Student: Which surface does this binder cover? The target is an archaeal HypC/HybG/HupF family hydrogenase formation chaperone: MVPEEFFLKYAFPCAHVLLETGVINEKRYKELEDCAKTGNFLSREVIENSFPAAFRRIKILAENMKKDYWDIEVMKEYWYNYHNKIIDEGEGNYGLAPEFFRDFCKVHIAKVKKILPEEFLLVEYDDKKRPVSRVYVPEAKVGDKVRIHHAYAIEMVD
The starting design is a 64-residue minibinder: QEKKLKKFLKYFSFYLKILLKAASNPDLSDDDVEAFEKMLKNFKDFLKSSKNVKTFLKILRDFV

A model of the two together, with the target as the first chain:
């Protein structure tokens, strides 16, 4: 999977925030969605301009790792570890958020409990259940593990 | 400000609609429905306070 597609699968669940706050328009929102779902080309410049806060953090992480900030290993480290650390540390205004919302924003490893109609999974993590879209992981089966972010299952976990 | 509040409610309304659509699935057990209703209740209770909404708008800008 190319870094552009990988980043957008994790970030696109948040893109509705950007649309509603006016950072991006409807045309850009659909372009981001299309790249996340199908891997259709979208330039790195367009992606970076759409997610300025994420790329500021990714660039710092990449410098610390001594890697290019579009390196897939930097993108994995950001979404697998660094993102949740930012939330747990209460960076910016996260310290003011209620626990249920901080939990919703985190990336979790969850177990598939049930396959639901209309492209949903019921998943469980930390004694919690959540319905998530399976659009990115159509191969997921009961008992499988997936990484989740907001209302989406993003990728399979071994 | 009221304009900022309306944008926040629209954002949560979008995610609440996704959760409600999933929760209306006839294949869900009573326990599954209860879990979804608990999640929806947490969001609805949070949205009742204007202090929480103002704080949350600040958080959204930091998240992305």
């Amino acid at each position: 999977m190319v870094p552009e597609e990988f980043f957008l699968k994790y970030a696109f669940p948040c893109a509705h925030v950007l649309l509603e706050t006016g950072v991006i328009n409807e045309k850009r929102y659909k372009e981001l969605e299309d790249c996340a779902k199908t891997g259709n080309f979208l330039s790195r410049e367009v992606i970076e301009n759409s997610f300025p806060a994420a790329f500021r953090r990714i660039k710092i992480l990449a410098e610390n790792m001594k890697k290019d900030y579009w390196d897939i290993e930097v993108m994995k480290e950001y979404w697998y570890n660094y993102h949740n650390k930012i939330i747990d540390e209460g960076e910016g205004n996260y310290g003011l958020a209620p626990e249920f919302f901080r939990d919703f924003c985190k990336v979790h490893i969850a177990k598939v409990k049930k396959i639901l109609p209309e492209e949903f999974l019921l998943v469980e993590y930390d004694d919690k259940k959540r319905p998530v879209s399976r659009v990115y992981v159509p191969e997921a089966k009961v008992g499988d593990k997936v990484r989740i972010h907001h209302a989406y299952a993003i990728e399979m976990v071994d | 400000q009221e304009k900022k509040l309306k944008k926040f409610l629209k954002y949560f309304s979008f995610y609440l609609k996704i959760l409600l659509k999933a929760a209306s699935n006839p294949d869900l057990s009573d326990d599954d429905v209860e879990a979804f209703e608990k999640m929806l209740k947490n969001f609805k209770d949070f949205l009742k306070s204007s202090k929480n909404v103002k704080t949350f708008l600040k958080i959204l800008r930091d998240f992305v």

Tutor: Its three helices cover a hydrophobic stretch around target Val17, Tyr94, Phe101 and Phe104, and strands bearing Phe120 and Pro131, with charged residues nearby. All structures and outcomes here are computed, not measured. Edits are to the binder, and each design is compared with the reference, the best so far.

Student: Does Asp32Glu reduce predicted binding?

Tutor: No, it is predicted to increase it. In helix 2, Asp32 forms salt bridges with target Lys114 and Lys129. Glutamate keeps the first and packs against both lysines and Leu122, so its extra length may fit better. This becomes the reference.

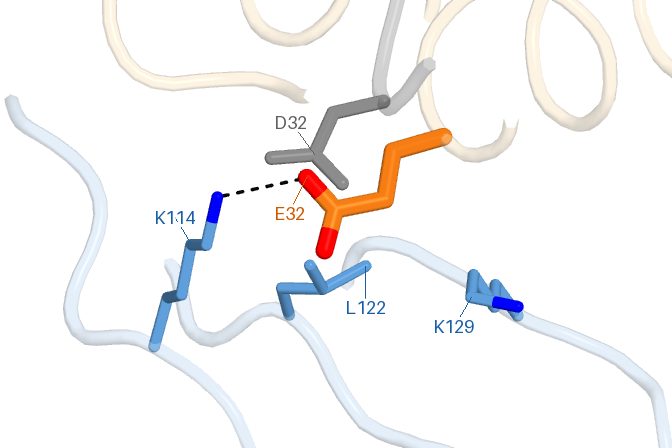
Asp32Glu beside target Lys114, Leu122 and Lys129, with the old side chain gray, the new orange and target residues blue. Each close-up shows one of several predicted models, with close polar atoms joined by dashes; the text goes by what most predictions agree on, which may be fewer bonds.

Student: What is the expected effect of Val53Lys?

Tutor: Essentially none. Neither side chain at this helix 3 position makes lasting contact with the target. The reference stands.

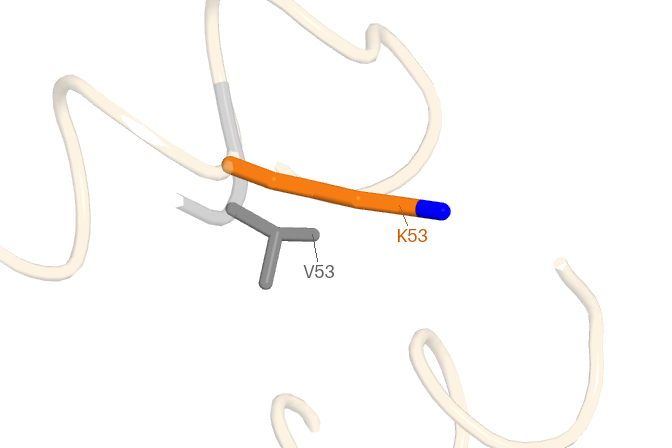
Val53Lys, with no target residue near enough to draw.

Student: After Lys7Tyr and Phe63Tyr, is the binder predicted to attach better?

Tutor: Yes, it is predicted to. Lys7 in helix 1 has no stable partner, whereas tyrosine packs against target Leu19 and hydrogen-bonds to Glu20 and Glu26. In helix 3, position 63 trades target Phe101 and Cys105 for Arg57 and Ile86, keeps Tyr94, and hydrogen-bonds to the Glu91 and Gly92 backbone. Either edit could be responsible, and both carry forward.

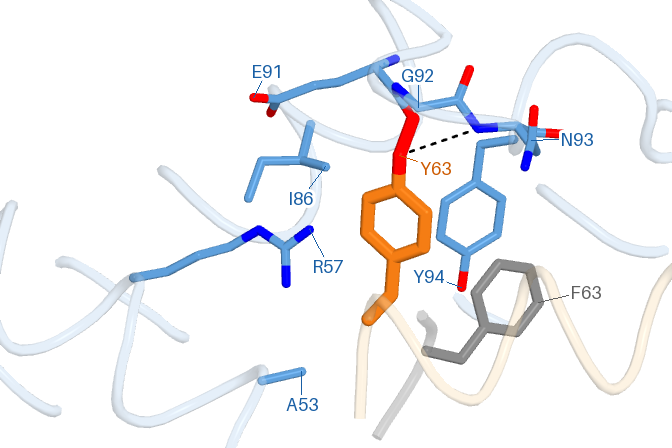
Phe63Tyr with target Arg57, Ile86, Glu91, Gly92 and Tyr94.

Student: Would Leu5Ser be expected to raise or lower binding?

Tutor: Raise it, by prediction. Leu5, just before helix 1, only grazes target Glu20, while serine makes a backbone hydrogen bond to it. A small polar residue may let the chain settle closer. Ser5 joins the reference.

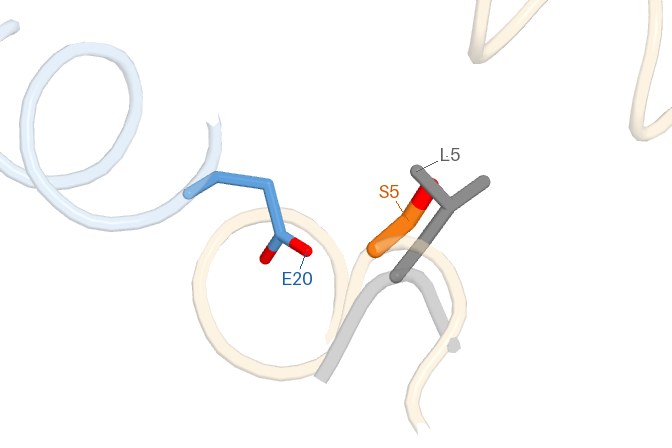
Leu5Ser beside target Glu20.

Student: Do Tyr7Lys, Glu32Pro and Val64Met reduce predicted binding?

Tutor: Yes, sharply in the prediction, and no reliable arrangement emerges. The edits remove the binder's Tyr7 ring and Glu32 charge, and lengthen its terminal Val64, which rests against target Cys14 and Leu18. Proline may also disrupt helix 2, but the causes cannot be separated. The reference stays.

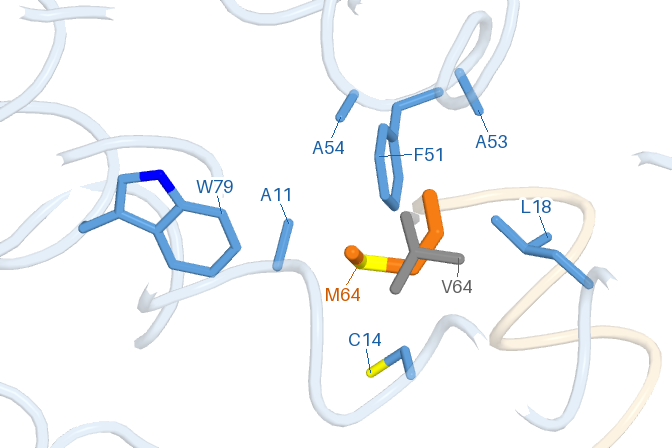
Val64Met with target Cys14, Leu18, Phe51 and Ala54.

Student: What is expected from Tyr15Phe, Leu28Arg and Phe56Arg?

Tutor: Much weaker predicted binding, so none is kept. Phenylalanine at 15 still packs against target Phe104 and Ala151 but, lacking the hydroxyl, loses hydrogen bonds to Arg130 and the Pro131 backbone. Loop position 28 skims target Lys114 either way, and arginine there might be repelled. Position 56 has no persistent contact before or after.

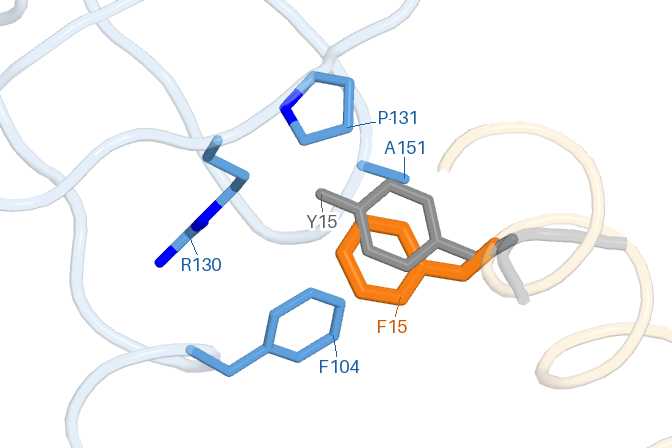
Tyr15Phe with target Phe104, Arg130, Pro131 and Ala151.

Student: With Tyr7His, Arg61Lys and Tyr63Met, is the binder expected to attach better?

Tutor: No, less well in the prediction. His7 holds target Glu20 but loses Leu19 and Glu26. Lys61 gives up arginine's packing against target Thr21 and Val23. Met63 finds target Cys14 and Cys105 but lacks tyrosine's bonds to the Glu91 and Gly92 backbone. Any of these may contribute, and all are dropped.

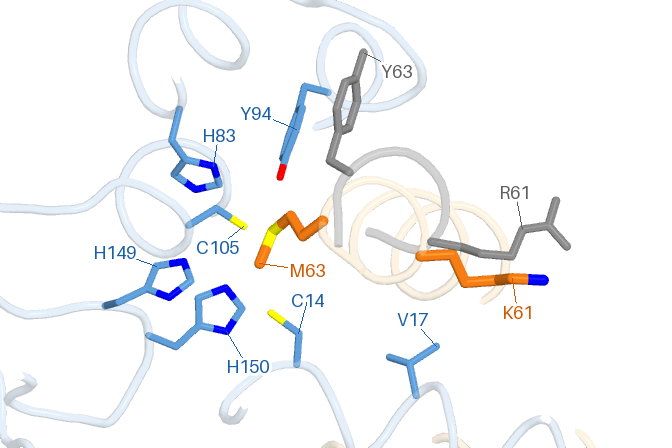
Tyr63Met and Arg61Lys with target Cys14, Val17, Tyr94, Cys105 and His150.

Student: Would Phe36Leu, Lys58Arg and Asp62Gly be expected to raise or lower binding?

Tutor: They are predicted to raise it, and the three enter the reference. Leu36 retains target Leu122 and Arg130 but loses Pro131. Position 58 has no consistent partner either way, and Gly62 keeps aspartate's backbone bond to target Arg57. The contacts do not explain the gain.

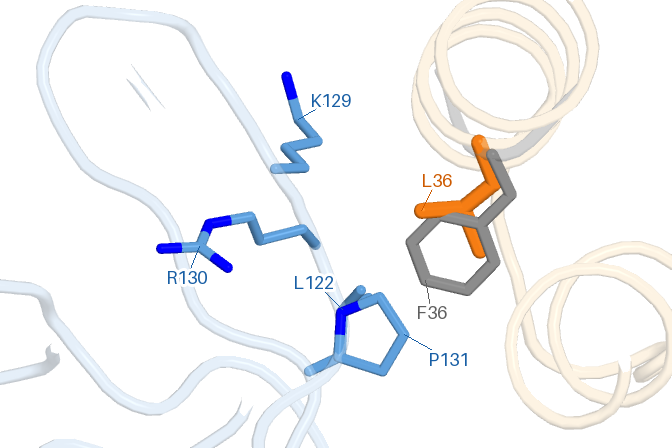
Phe36Leu with target Leu122, Lys129, Arg130 and Pro131.

Student: Is Phe46Leu expected to reduce binding?

Tutor: No, predicted binding holds. This helix 2 residue shifts from target Pro98 and Phe100 to Phe100 and Phe101, suggesting that a hydrophobic side chain suffices without a ring. The reference keeps Phe46.

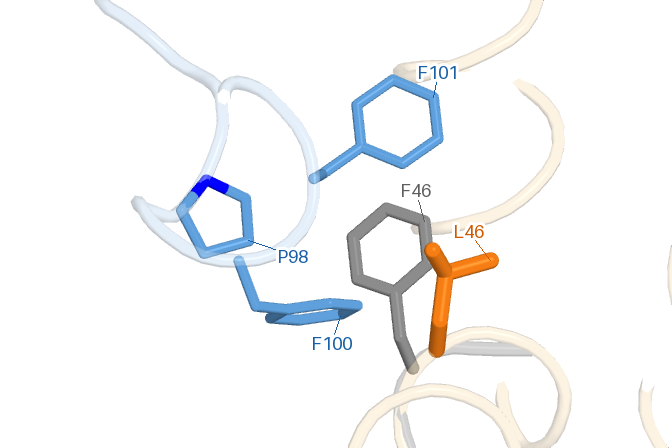
Phe46Leu with target Pro98, Phe100 and Phe101.

Student: What should Leu57Gln do?

Tutor: It is expected to change little. Leucine packs against target Val17 and Glu20, which glutamine only brushes. That packing may be dispensable, or offset by new contacts such as binder Arg61's hydrogen bond to target Thr21. Leu57 stays.

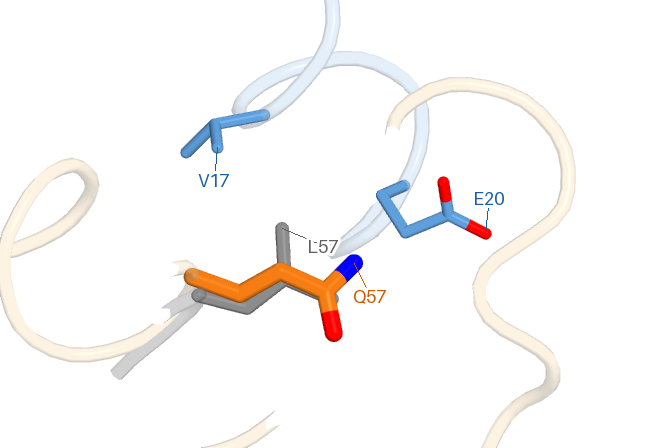
Leu57Gln with target Val17 and Glu20.

Student: Is Tyr7Arg expected to make the binder attach better?

Tutor: No, it is predicted to attach less well. Tyrosine engages target Leu19, Glu20 and Glu26, whereas arginine hardly reaches Glu20, and binder Lys6 loses its backbone bond there too. As a lone edit, this suggests the ring and hydroxyl suit the site better than a positive charge, despite the glutamates. Tyr7 remains.

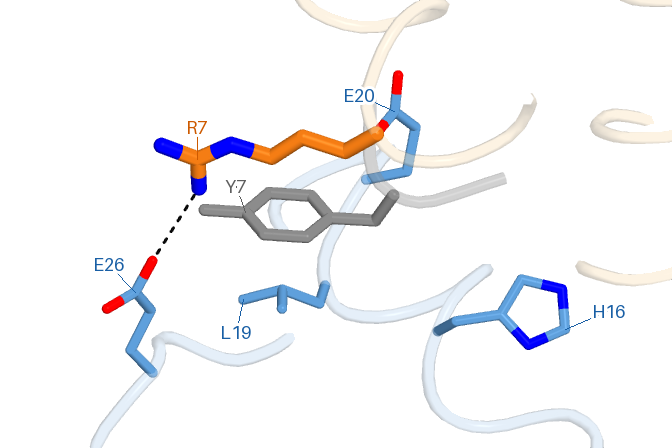
Tyr7Arg with target His16, Leu19, Glu20 and Glu26.

Student: Would Tyr7Arg with Leu19Tyr and Lys21Gln be predicted to raise or lower binding?

Tutor: Lower it greatly, by prediction, so the reference holds. Arg7 contacts only target Glu20. Farther along helix 1, Tyr19 rests on target Pro131 as leucine does, while Gln21 forfeits the salt bridge to Glu118. The drop exceeds that of Tyr7Arg alone, plausibly because of the lost bridge, though Tyr19 could contribute.

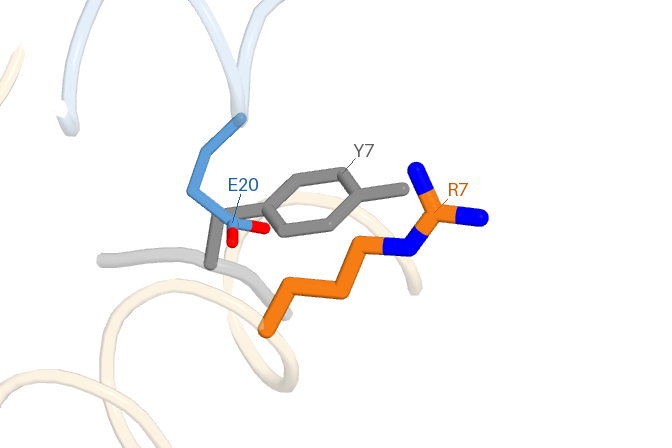
Tyr7Arg beside target Glu20, with the old binder laid onto the new pose.

Student: Do Leu36Phe, Leu57Tyr and Leu60Asp reduce modelled binding?

Tutor: Yes, the predicted loss is large. Phe36 regains target Pro131, but Tyr57 loses Val17 and Glu20. Asp60 abandons leucine's packing against target Val17 and Phe101 for a backbone bond to Arg56, and the binder shifts. A charge facing that hydrophobic patch is a likely, though unisolated, cause. None carries forward.

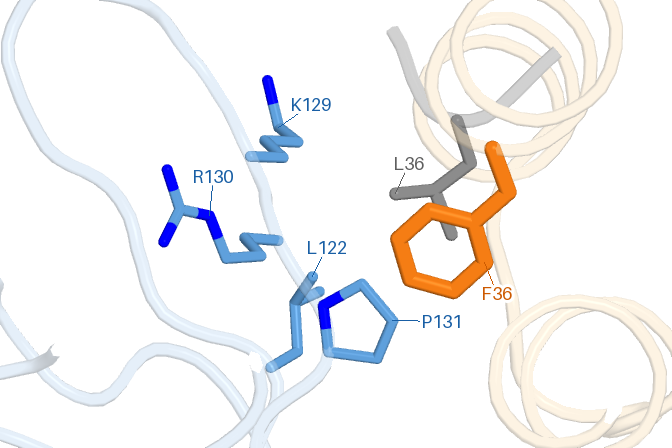
Leu36Phe with target Leu122, Lys129, Arg130 and Pro131.

Student: What is the expected effect of Ile18Met, Met39Leu and Phe56Ala?

Tutor: They are expected to enhance binding. Met18 keeps target Phe120 and Pro131 and extends to Val132 and Ser133. Leu39 adds target Phe100 to its Arg130 contact. Phe56, which in this reference touches target Ala97, Pro98 and Phe101, retains only Phe101 as alanine. Broader packing at 18 and 39 may outweigh that loss. All three join the reference.

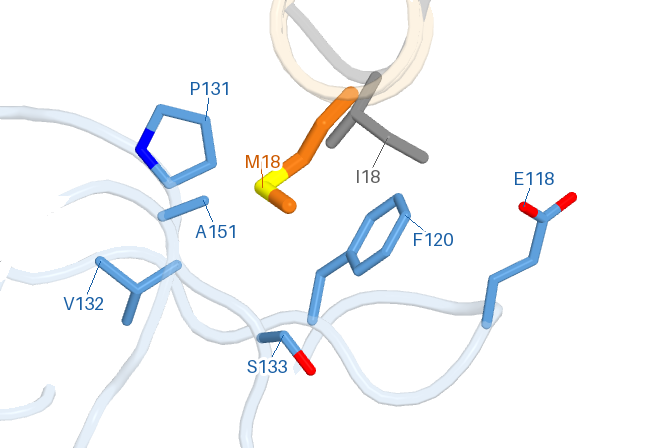
Ile18Met with target Phe120, Pro131, Val132 and Ser133.

Student: After Tyr7Asp, Leu36Glu and Phe43Leu, is the binder predicted to attach better?

Tutor: No, less well as modelled, and the edits are set aside. Asp7 loses all of tyrosine's contacts, perhaps repelled by the target's glutamates. Glu36 gains a salt bridge to target Arg130 but loses Leu122. Leu43 exchanges target Phe100 and Phe104 for Phe101. The binder shifts, and the new bridge apparently cannot compensate.

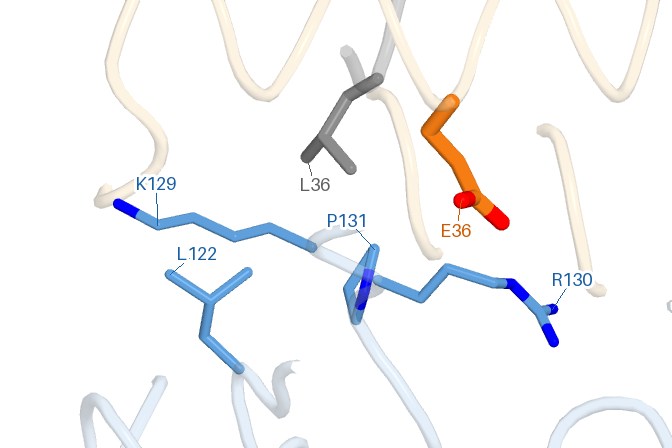
Leu36Glu with target Leu122, Lys129, Arg130 and Pro131.

Student: Would Phe8Leu, Phe46Lys and Leu57Phe be expected to raise or lower binding?

Tutor: Lower it steeply, by prediction, leaving no trustworthy pose to inspect. In the reference, which stays, Phe8 lies against target His16, Phe46 against Pro98, Phe100 and Phe101, and Leu57 against Val17 and Glu20. Position 46 accepts leucine, so lysine's charge among those rings is one suspect.

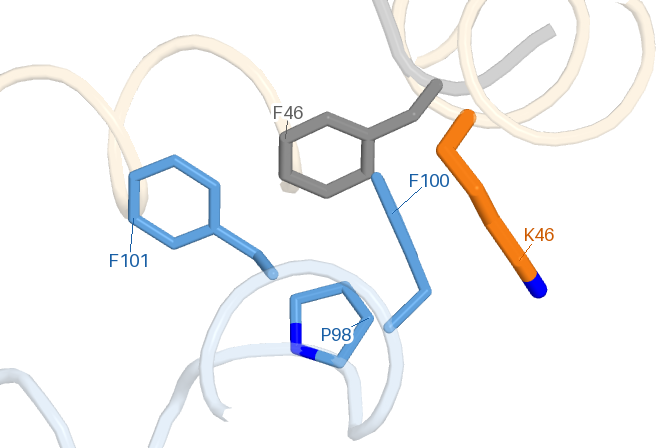
Phe46Lys with target Pro98, Phe100 and Phe101.

Student: Do Leu19His, Asp27Asn and Arg58Ile reduce computed binding?

Tutor: Yes, they are predicted to. His19 still meets target Pro131, though its polarity may suit proline less. Loop position 27 stays at the fringe of target Lys114 but loses its complementary charge, and Ile58 loses arginine's contact with target Asn93. No single cause stands out, and the reference is unchanged.

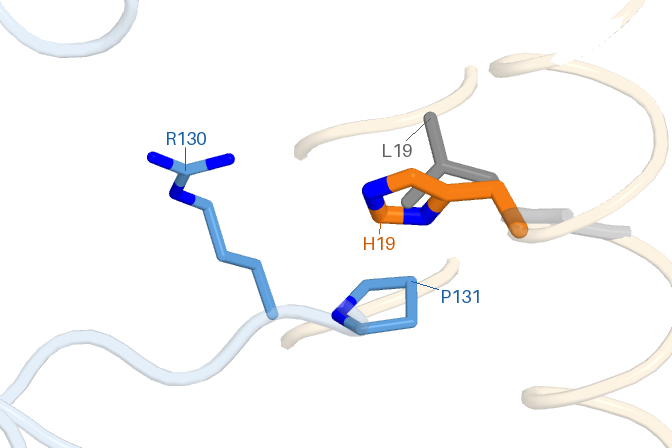
Leu19His with target Arg130 and Pro131.

Student: What is expected from Phe8His, Phe14Met and Val64Ile?

Tutor: Greatly diminished binding, in the prediction. His8 keeps the backbone bond to target Glu20 but loses His16, which Met14 now contacts after leaving the edge of Ala151 and Tyr152. Ile64 keeps target Cys14 and Ala54 and gains Phe51, but loses Val17, Leu18 and the Ala53 backbone bond. Binder Ser5 and Lys6 also release target Glu20, so both ends may loosen. These edits are dropped.

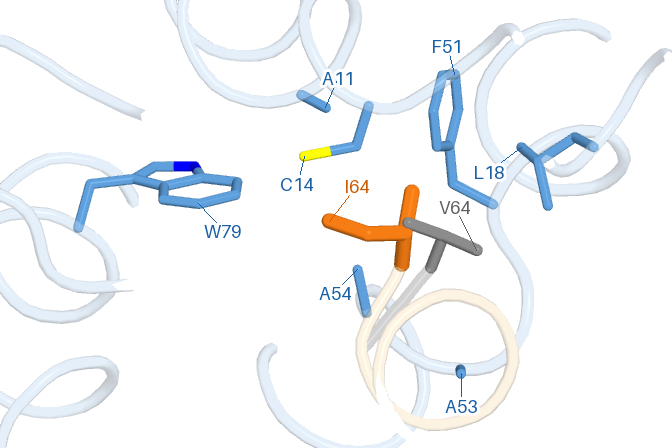
Val64Ile with target Cys14, Leu18, Phe51, Ala53 and Ala54.

Student: Which design is best overall?

Tutor: The reference carrying Leu5Ser, Lys7Tyr, Ile18Met, Asp32Glu, Phe36Leu, Met39Leu, Phe56Ala, Lys58Arg, Asp62Gly and Phe63Tyr. It is predicted to bind far better than the start, with a confidently modelled interface: QEKKSKYFLKYFSFYLKMLLKAASNPDLSDDEVEALEKLLKNFKDFLKSSKNVKTALRILRGYV

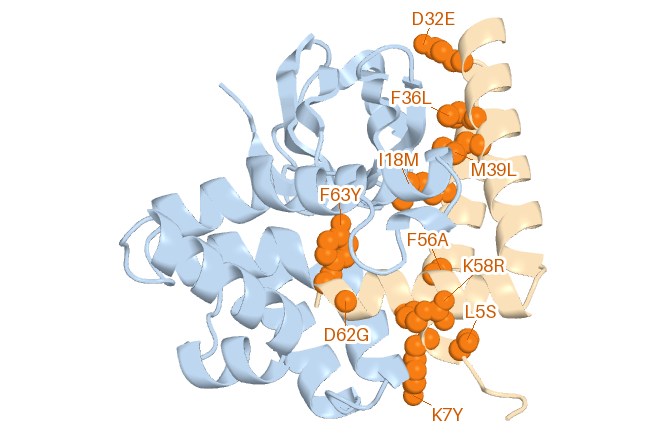
The whole final complex, target pale blue and binder pale orange, with side chains that differ from the start as orange spheres.

Student: So what does this target want from a binder?

Tutor: The predictions favor binder positions 5 to 8 gripping target Glu20 through backbone hydrogen bonds, with small serine at 5 and tyrosine at 7. They also favor glutamate at 32, pairing with target Lys114. Those three choices have support from single edits.

Support elsewhere comes mostly from contacts and combined edits. Binder Tyr11, Tyr15 and Tyr63 offer rings for packing and hydroxyls for hydrogen bonds, Phe8 covers target His16, and Lys21 pairs with target Glu118. Hydrophobic side chains are favored at binder 18, 19 and 36 around target Pro131, at 12, 39, 43, 46 and 60 against the target's phenylalanines, and at 64, where valine fits beside target Cys14 and Leu18. Binder 53 tolerates lysine, and 57 glutamine.

The predictions argue against swapping binder Tyr7 for a charged residue and, less certainly, against charges at 36, 46 or 60, proline in helix 2, or losing the Tyr15 hydroxyl or the Lys21 salt bridge.